Researcher: The target is a carbohydrate kinase PfkB domain-containing protein from Bacillota, possibly just one domain of it.

Target sequence: MKILAFGEIMMRLNPSSFKTLTQIDSLDFSFTGTGLNILAGLAENGFVTSMLTALPDNNLGRAAAANIRKLNVLDQGIHYEGNHLGIYILELGYGGRPSEVTYLDRAHSSFNE

Starting 76-residue minibinder: MSELEKLIEILKKLAERNKIYGIRVEEEDDIVYVTVSDKDREDEEEIEKAYKRGKRKVEPFVEKNFPDVKIIIIEV

Predicted structure:
Amino acid sequence: MKILAFGEIMMRLNPSSFKTLTQIDSLDFSFTGTGLNILAGLAENGFVTSMLTALPDNNLGRAAAANIRKLNVLDQGIHYEGNHLGIYILELGYGGRPSEVTYLDRAHSSFNE
Amino acid sequence: MSELEKLIEILKKLAERNKIYGIRVEEEDDIVYVTVSDKDREDEEEIEKAYKRGKRKVEPFVEKNFPDVKIIIIEV
């Protein structure tokens, strides 16, 4: 049975060790997506899955596609266009400080255009 | 238990682990559409509108390239 998901892939950036942006000189990154996360779980349960999305036609889009394949999700539904991927920075909360999210140019990403 | 019911059970477990809300399942023309969101969406009209927009966007591509698909998950 083939399962497809249509959704957005974004890049998450975060400081390590509960630091804020004002305290750090490097960021960890990962790729995220609600549909992709479901497909990755289904692939672990033996289902054939493919991601339908739009990614930028650049190294950032290629890195996102590589992550999709690493999760054992097929990439034949990826459309490459534009120059932007949605990016957000997650500053994880610590103690009484709440977590904070900052979005970068999500509205103009390849998926949303 | 049907294959669809088994899939829905798996989807519910994955949703709980990944904090995914609003799983809605509809069957149309031998295809099962599953609507998901990472937000607790309370406006049924906005959910339906986003679902229809997503479905309209993917159907031509799916018909051309994935004629044997049975399940499509749409993120809203």

Where does the binder sit?

Modeller: Along the target's first strand, around Ile3 to Phe6, between a helix bearing Ile38 and Leu42 and a patch around Leu52 and Gly77. The structures and all effects on binding described here are computed, not measured.

Researcher: What do the binder substitutions N18S and F61Y do together?

Modeller: Binding is predicted to stay about the same. In helix 1, Ser18 gives up a marginal contact with target Asn37. In helix 2, Tyr61 keeps phenylalanine's contacts with target Leu52 and Gly77 and adds a hydrogen bond to the Gln76 backbone. Binder Leu11 and Leu14 lose target Leu42, perhaps offsetting that gain. The starting design remains the running best.

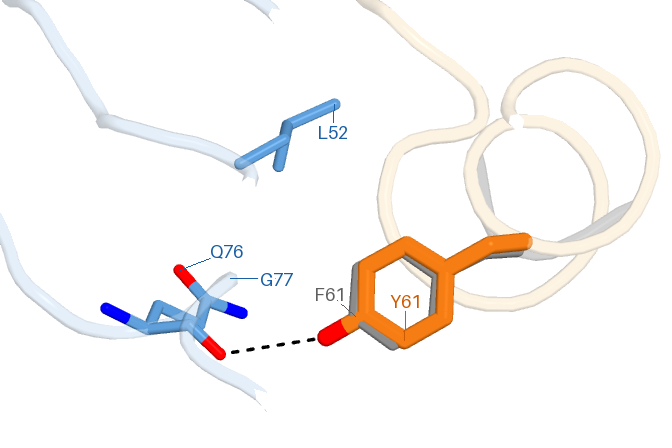
F61Y near target Leu52, Gln76 and Gly77, with the old side chain gray, the new one orange and target residues blue. Throughout, dashed lines are the polar contacts of just the one model drawn; the description keeps to bonds found in a majority of the models.

Researcher: And F61Y with V69M?

Modeller: This mutant is predicted to bind more weakly, and its position on the target is uncertain. Binder Val69, in a loop, originally rests against target Leu4. Since Tyr61 is tolerated alongside Ser18, suspicion falls on the longer methionine, though it isn't tested alone.

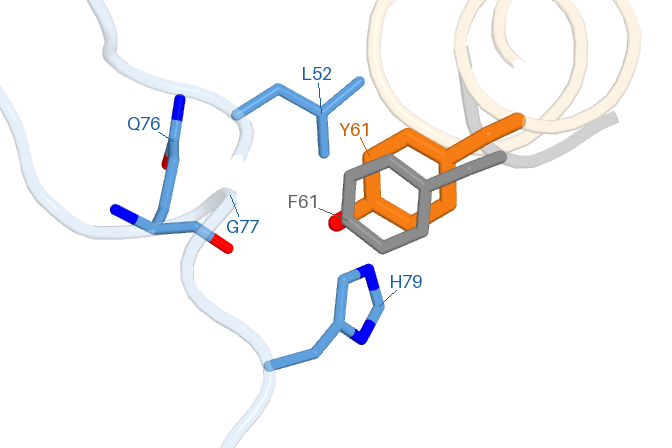
F61Y with target Leu52, Gln76, Gly77 and His79.

Researcher: What about E75D, in strand 3?

Modeller: Predicted binding is essentially unchanged. Both acids pair their backbone with target Phe6 and touch Gly7 and Thr34. Glutamate hydrogen-bonds to the target backbone at Glu8 and Gly35, the shorter aspartate at Thr34 and Gly35. Either seems to suit these backbone groups, and Glu75 stays.

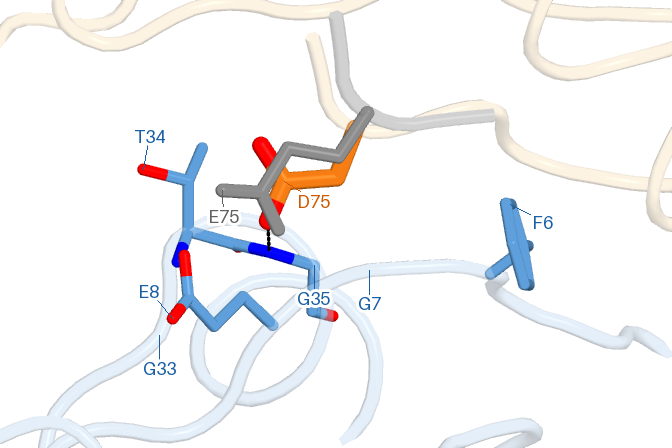
E75D among target Phe6, Gly7, Glu8, Thr34 and Gly35.

Researcher: How does V69E fare?

Modeller: It is predicted to impair binding. No reliable arrangement emerges, but placing a charge where valine meets target Leu4 is plausibly costly. Together with the methionine mutant, this suggests a preference for a compact hydrophobic residue.

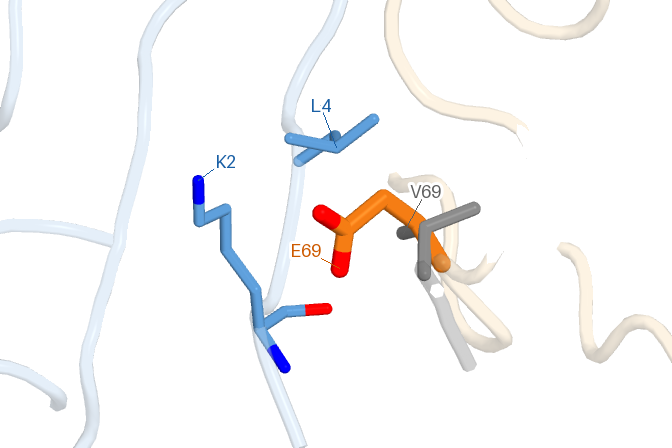
V69E beside target Lys2 and Leu4.

Researcher: And N18L?

Modeller: The mutant is predicted to bind about as tightly as the running best. Leucine lies against target Asn37 and Ile38, where asparagine only grazes Asn37, and binder Ile73 also reaches Ile38. The extra contact brings no evident benefit, so it isn't kept.

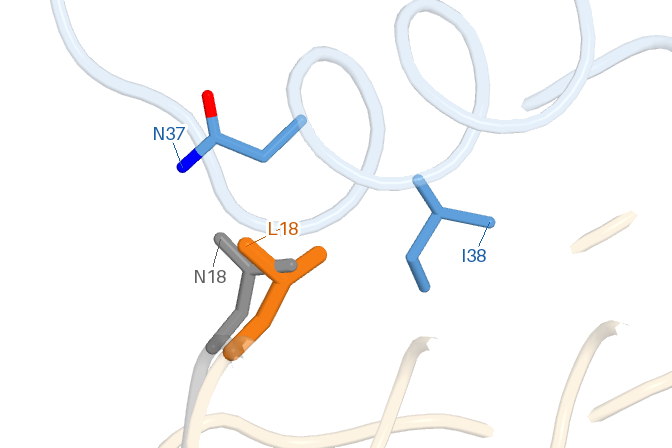
N18L next to target Asn37 and Ile38.

Researcher: What happens with K70E and I71T?

Modeller: There is little predicted change, and neither is adopted. Loop residue Lys70 only brushes target Met1 and Lys2, whereas Glu70 touches Met1 and forms a backbone hydrogen bond with Lys2. In strand 3, Thr71 loses Met1 but keeps target Ile3 and the backbone pairing with Leu4, adding pairing with Lys2. Binder Val36 loses target Ile38. Gains and losses may cancel.

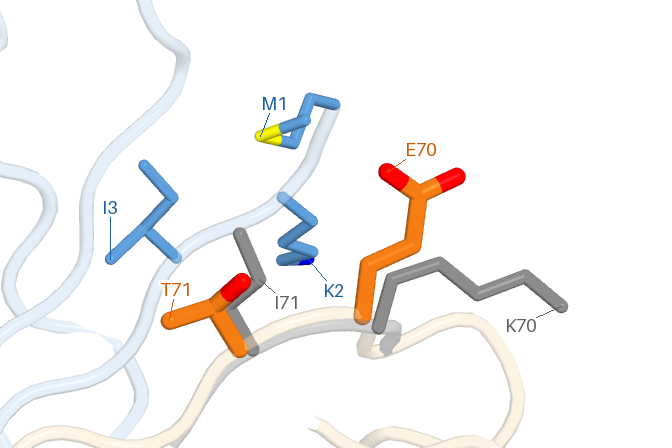
I71T and K70E beside target Met1, Lys2 and Ile3.

Researcher: How about V58I with K70G?

Modeller: The pair is predicted to improve binding and becomes the running best. In helix 2, Ile58 offers a larger hydrophobic side chain to valine's partners, target Phe6 and Leu52. Gly70 makes a backbone hydrogen bond with target Lys2, as does binder Asp68. Binder Ile72 and Ile73 gain target Leu4 and Ile38 respectively, while binder Phe61 loses Leu52. Fuller packing or a more pliable loop could be responsible; the two can't be separated.

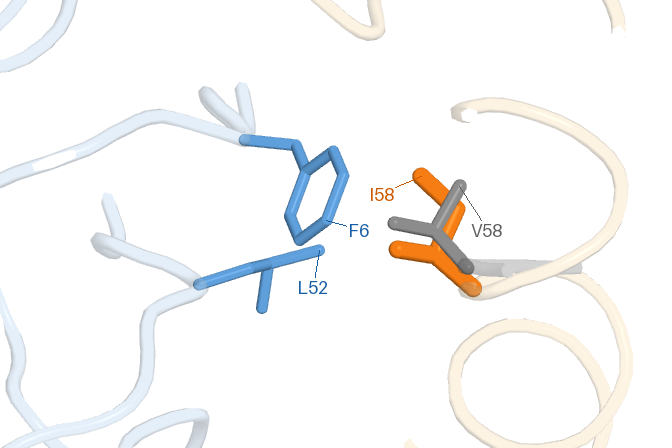
V58I against target Phe6 and Leu52.

Researcher: What do I71Q and I72A do to that design?

Modeller: They are predicted to impair binding severely, leaving no dependable model of the complex. In the running best, these isoleucines cover target Ile3 and Leu4 respectively. A polar glutamine and a small alanine probably strip hydrophobic support from the paired strands, though their separate shares are unknown.

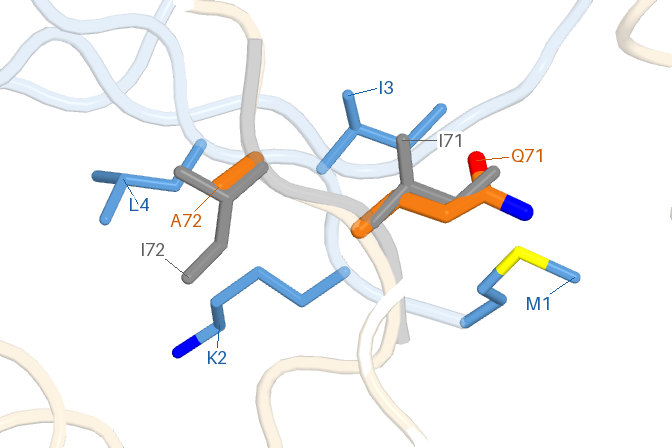
I71Q and I72A along target Met1, Lys2, Ile3 and Leu4.

Researcher: And K6R with F61E?

Modeller: This mutant is predicted to bind more tightly, so both substitutions carry forward. Arg6 in helix 1 leans on target Phe47, while lysine has no lasting partner. Glu61 trades phenylalanine's contact with target Gly77 for a hydrogen bond to His79, a natural partner for a carboxylate. Among other shifts, binder Asn65 gains a backbone hydrogen bond to target Gln76, while Asp68 loses its bond to target Lys2. Neither substitution can take the credit alone.

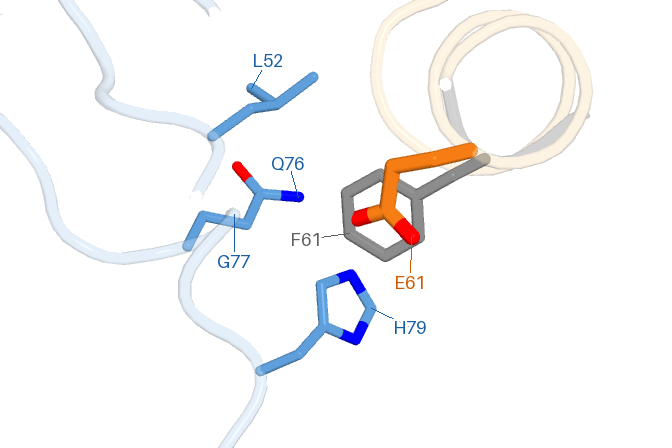
F61E near target Leu52, Gln76, Gly77 and His79.

Researcher: Does I10L change anything?

Modeller: Hardly anything in predicted binding, and Ile10 stays. Either side chain reaches from helix 1 to target Leu42, Asn45 and Phe47, although in the mutant binder Glu3 loses target Met1. This patch seems indifferent to where the side chain branches.

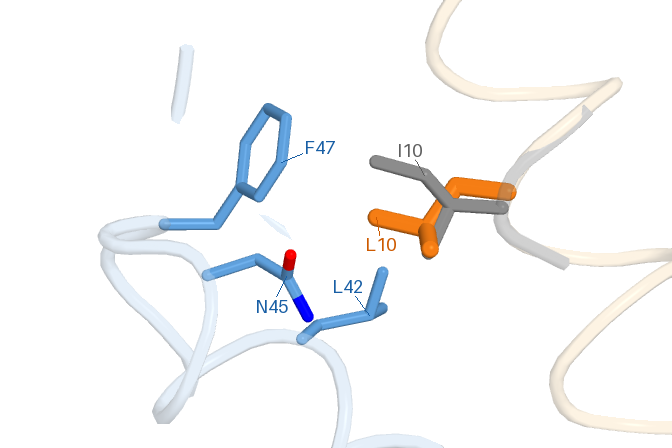
I10L facing target Leu42, Asn45 and Phe47.

Researcher: What about L7K and V62T?

Modeller: The mutant is predicted to bind far more weakly, with no trustworthy placement. Binder Leu7 in helix 1 sits among target Ile3, Leu42 and Phe47, while Val62 in helix 2 only skims target Leu4. Burying lysine's charge in that hydrophobic cluster is the likelier problem, but threonine may contribute.

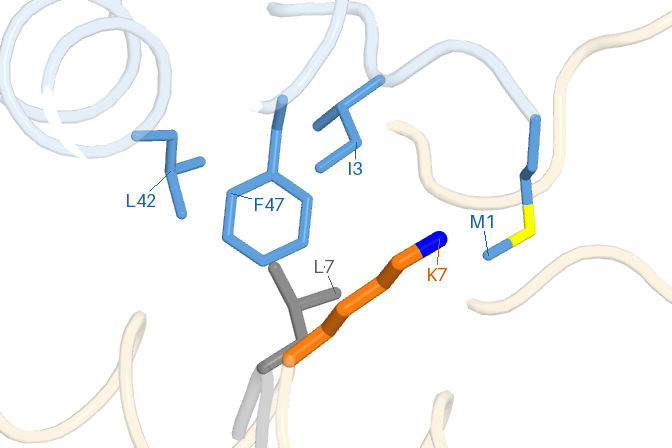
L7K amid target Met1, Ile3, Leu42 and Phe47.

Researcher: And R6M with I10M?

Modeller: Predicted binding holds roughly level, and neither is kept. Met6 lacks arginine's contact with target Phe47, while Met10 retains Leu42, Asn45 and Phe47. Binder Phe66 gains target Ser50, and binder Glu3 loses Met1. The arginine contact therefore looks dispensable, at least in this combination.

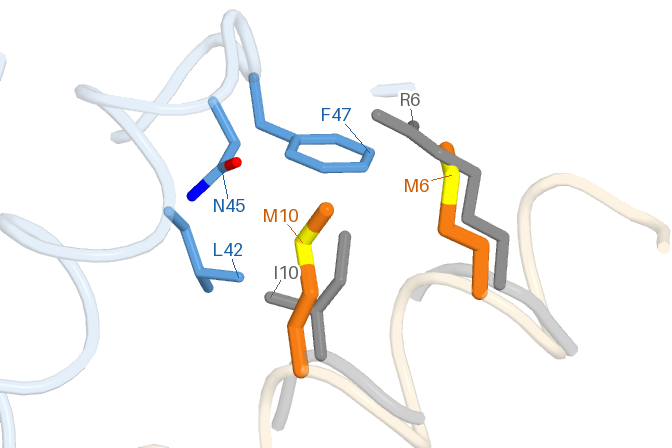
I10M and R6M with target Leu42, Asn45 and Phe47.

Researcher: How does R24K compare?

Modeller: It is predicted to leave binding much as it is. Neither side chain at this strand 1 position engages the target consistently, and the charge is conserved. Arg24 remains.

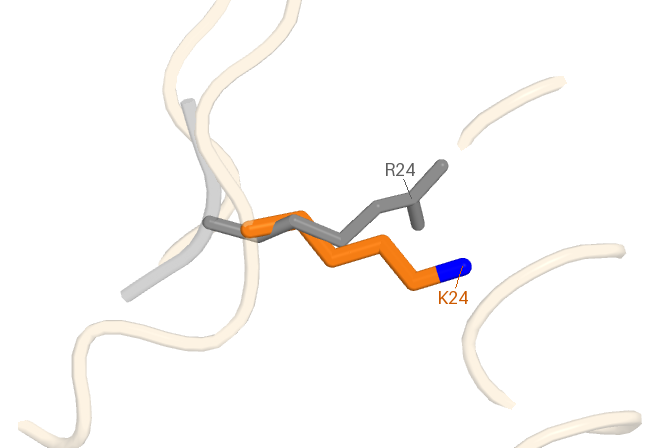
R24K, with no target residue close enough to be drawn.

Researcher: What do I58L and I71T do together?

Modeller: They are predicted to impair binding sharply. Leu58 keeps target Phe6 but loses Leu52, and Thr71 keeps its backbone pairing and target Ile3 but loses Met1. Binder Asn65 loses its bond to target Gln76, while binder Lys57 and Phe66 gain target Phe111 and Lys2. Thr71 is tolerated alongside Glu70, which points toward leucine fitting poorly at 58, but the backgrounds differ, so that is tentative.

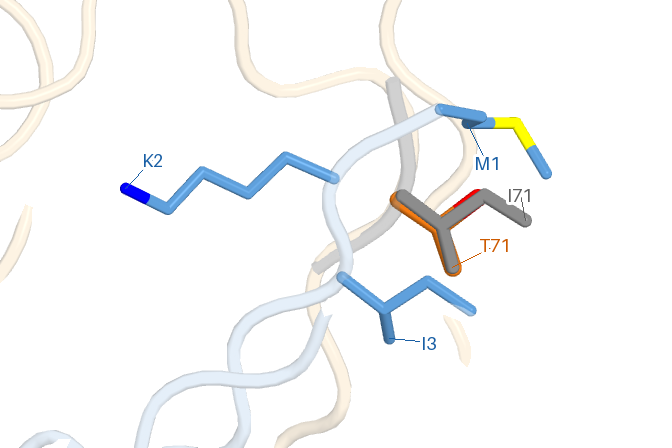
I71T beside target Met1, Lys2 and Ile3.

Researcher: And I71D with E75Q?

Modeller: Much weaker binding is predicted, and the binder's placement becomes unclear. Aspartate brings charge to a position facing target Met1 and Ile3, and it favors strands less than isoleucine or threonine does. Glutamine removes the charge from the group that bonds to the target backbone at Glu8 and Gly35. Either could hurt.

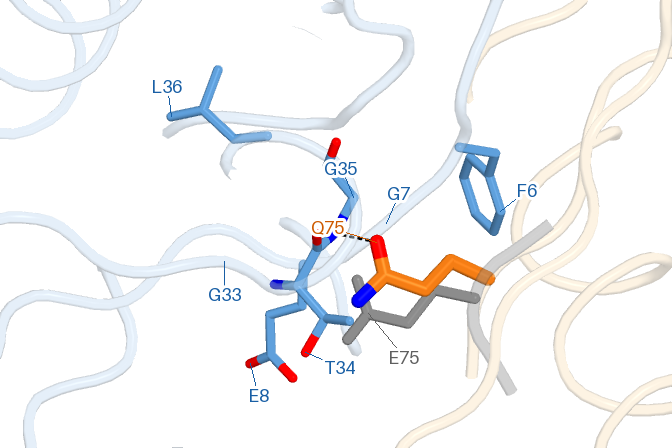
E75Q near target Phe6, Gly7, Glu8, Thr34 and Gly35.

Researcher: What about I72T alone?

Modeller: It is predicted to impair binding greatly, with no convincing bound arrangement. Threonine keeps isoleucine's branching near the backbone but is smaller and polar. That suggests hydrophobic bulk matters here, whether for covering target Leu4 or for supporting the binder's own fold.

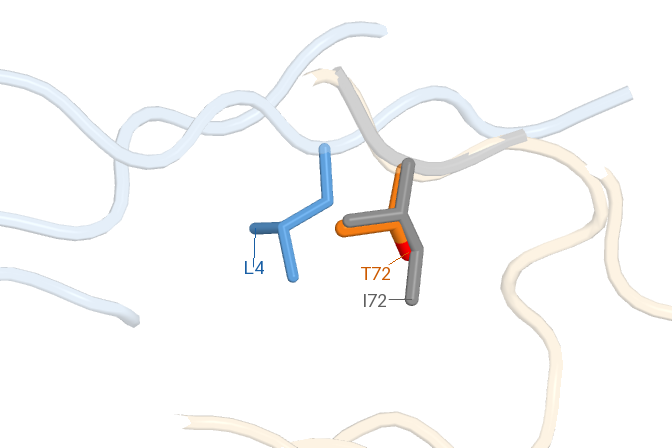
I72T beside target Leu4.

Researcher: And L7A?

Modeller: This substitution is predicted to improve binding and joins the running best. Alanine keeps target Phe47 but gives up leucine's contacts with Ile3 and Leu42. Binder Leu4 now meets target Met1, and binder Phe66 and Asp68 regain target Lys2, while Ile71 and Ile73 shed some contacts. The contacts don't clearly explain the gain; a small, uncharged side chain may let helix 1 settle more comfortably.

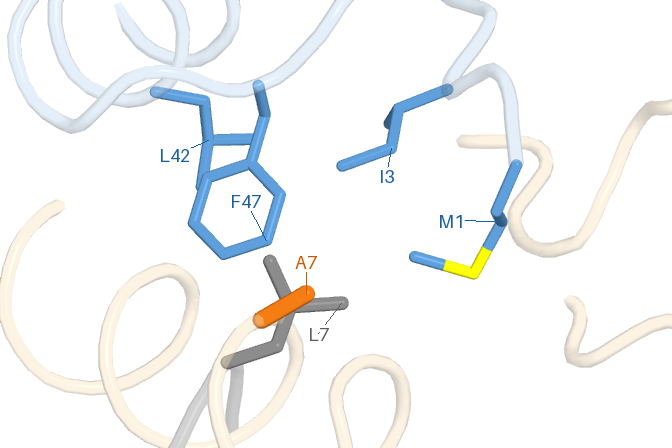
L7A with target Met1, Ile3, Leu42 and Phe47.

Researcher: How do D38N and I72F fare?

Modeller: The mutant is predicted to bind far more weakly. Binder Asn38, in a loop, hydrogen-bonds to target Thr34, which aspartate only grazes, and Phe72 reaches target Phe6 as well as Leu4. Binder Val62 also gains Leu4, but Asn65 and Ile73 lose target Gln76 and Ile38. The ring may be too bulky and shift its neighbors, though the pair leaves the cause unresolved.

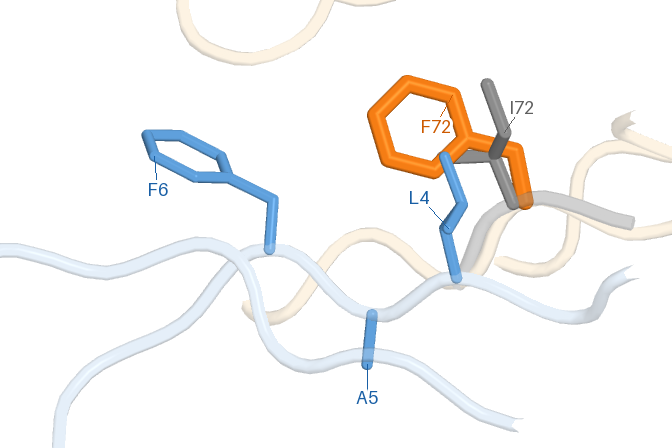
I72F by target Leu4, Ala5 and Phe6.

Researcher: Which design is best overall?

Modeller: The one carrying K6R, L7A, V58I, F61E and K70G. It is predicted to bind far more tightly than the start, with a confidently modelled interface.

Final sequence: MSELERAIEILKKLAERNKIYGIRVEEEDDIVYVTVSDKDREDEEEIEKAYKRGKRKIEPEVEKNFPDVGIIIIEV

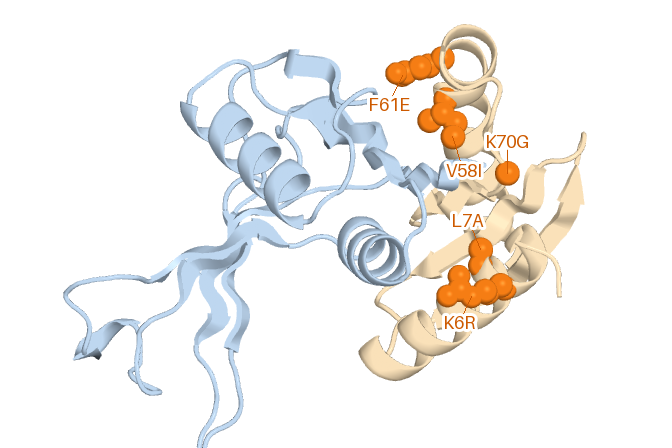
The final complex, with the target pale blue, the binder pale orange and side chains that differ from the start as orange spheres.

Researcher: So what does this target want from a binder?

Modeller: The predictions favor a strand that pairs with the target backbone at Lys2, Leu4 and Phe6, flanked by well-fitted hydrophobic side chains. On the binder, that means isoleucine at 71 to 73, valine at 69, Phe66 over target Leu4 and Leu52, and either acid at 75. Helix 1 does best with alanine at 7, and accepts isoleucine, leucine or methionine at 10, facing target Leu42 and Phe47. Ile58 with Gly70, and Glu61 with Arg6, are favored as pairs.

The predictions argue against charge at 69, threonine at 72 and, less certainly, charge at 7 or 71, leucine at 58, methionine at 69 and alanine or phenylalanine at 72. Fit appears to matter more than simply adding contacts.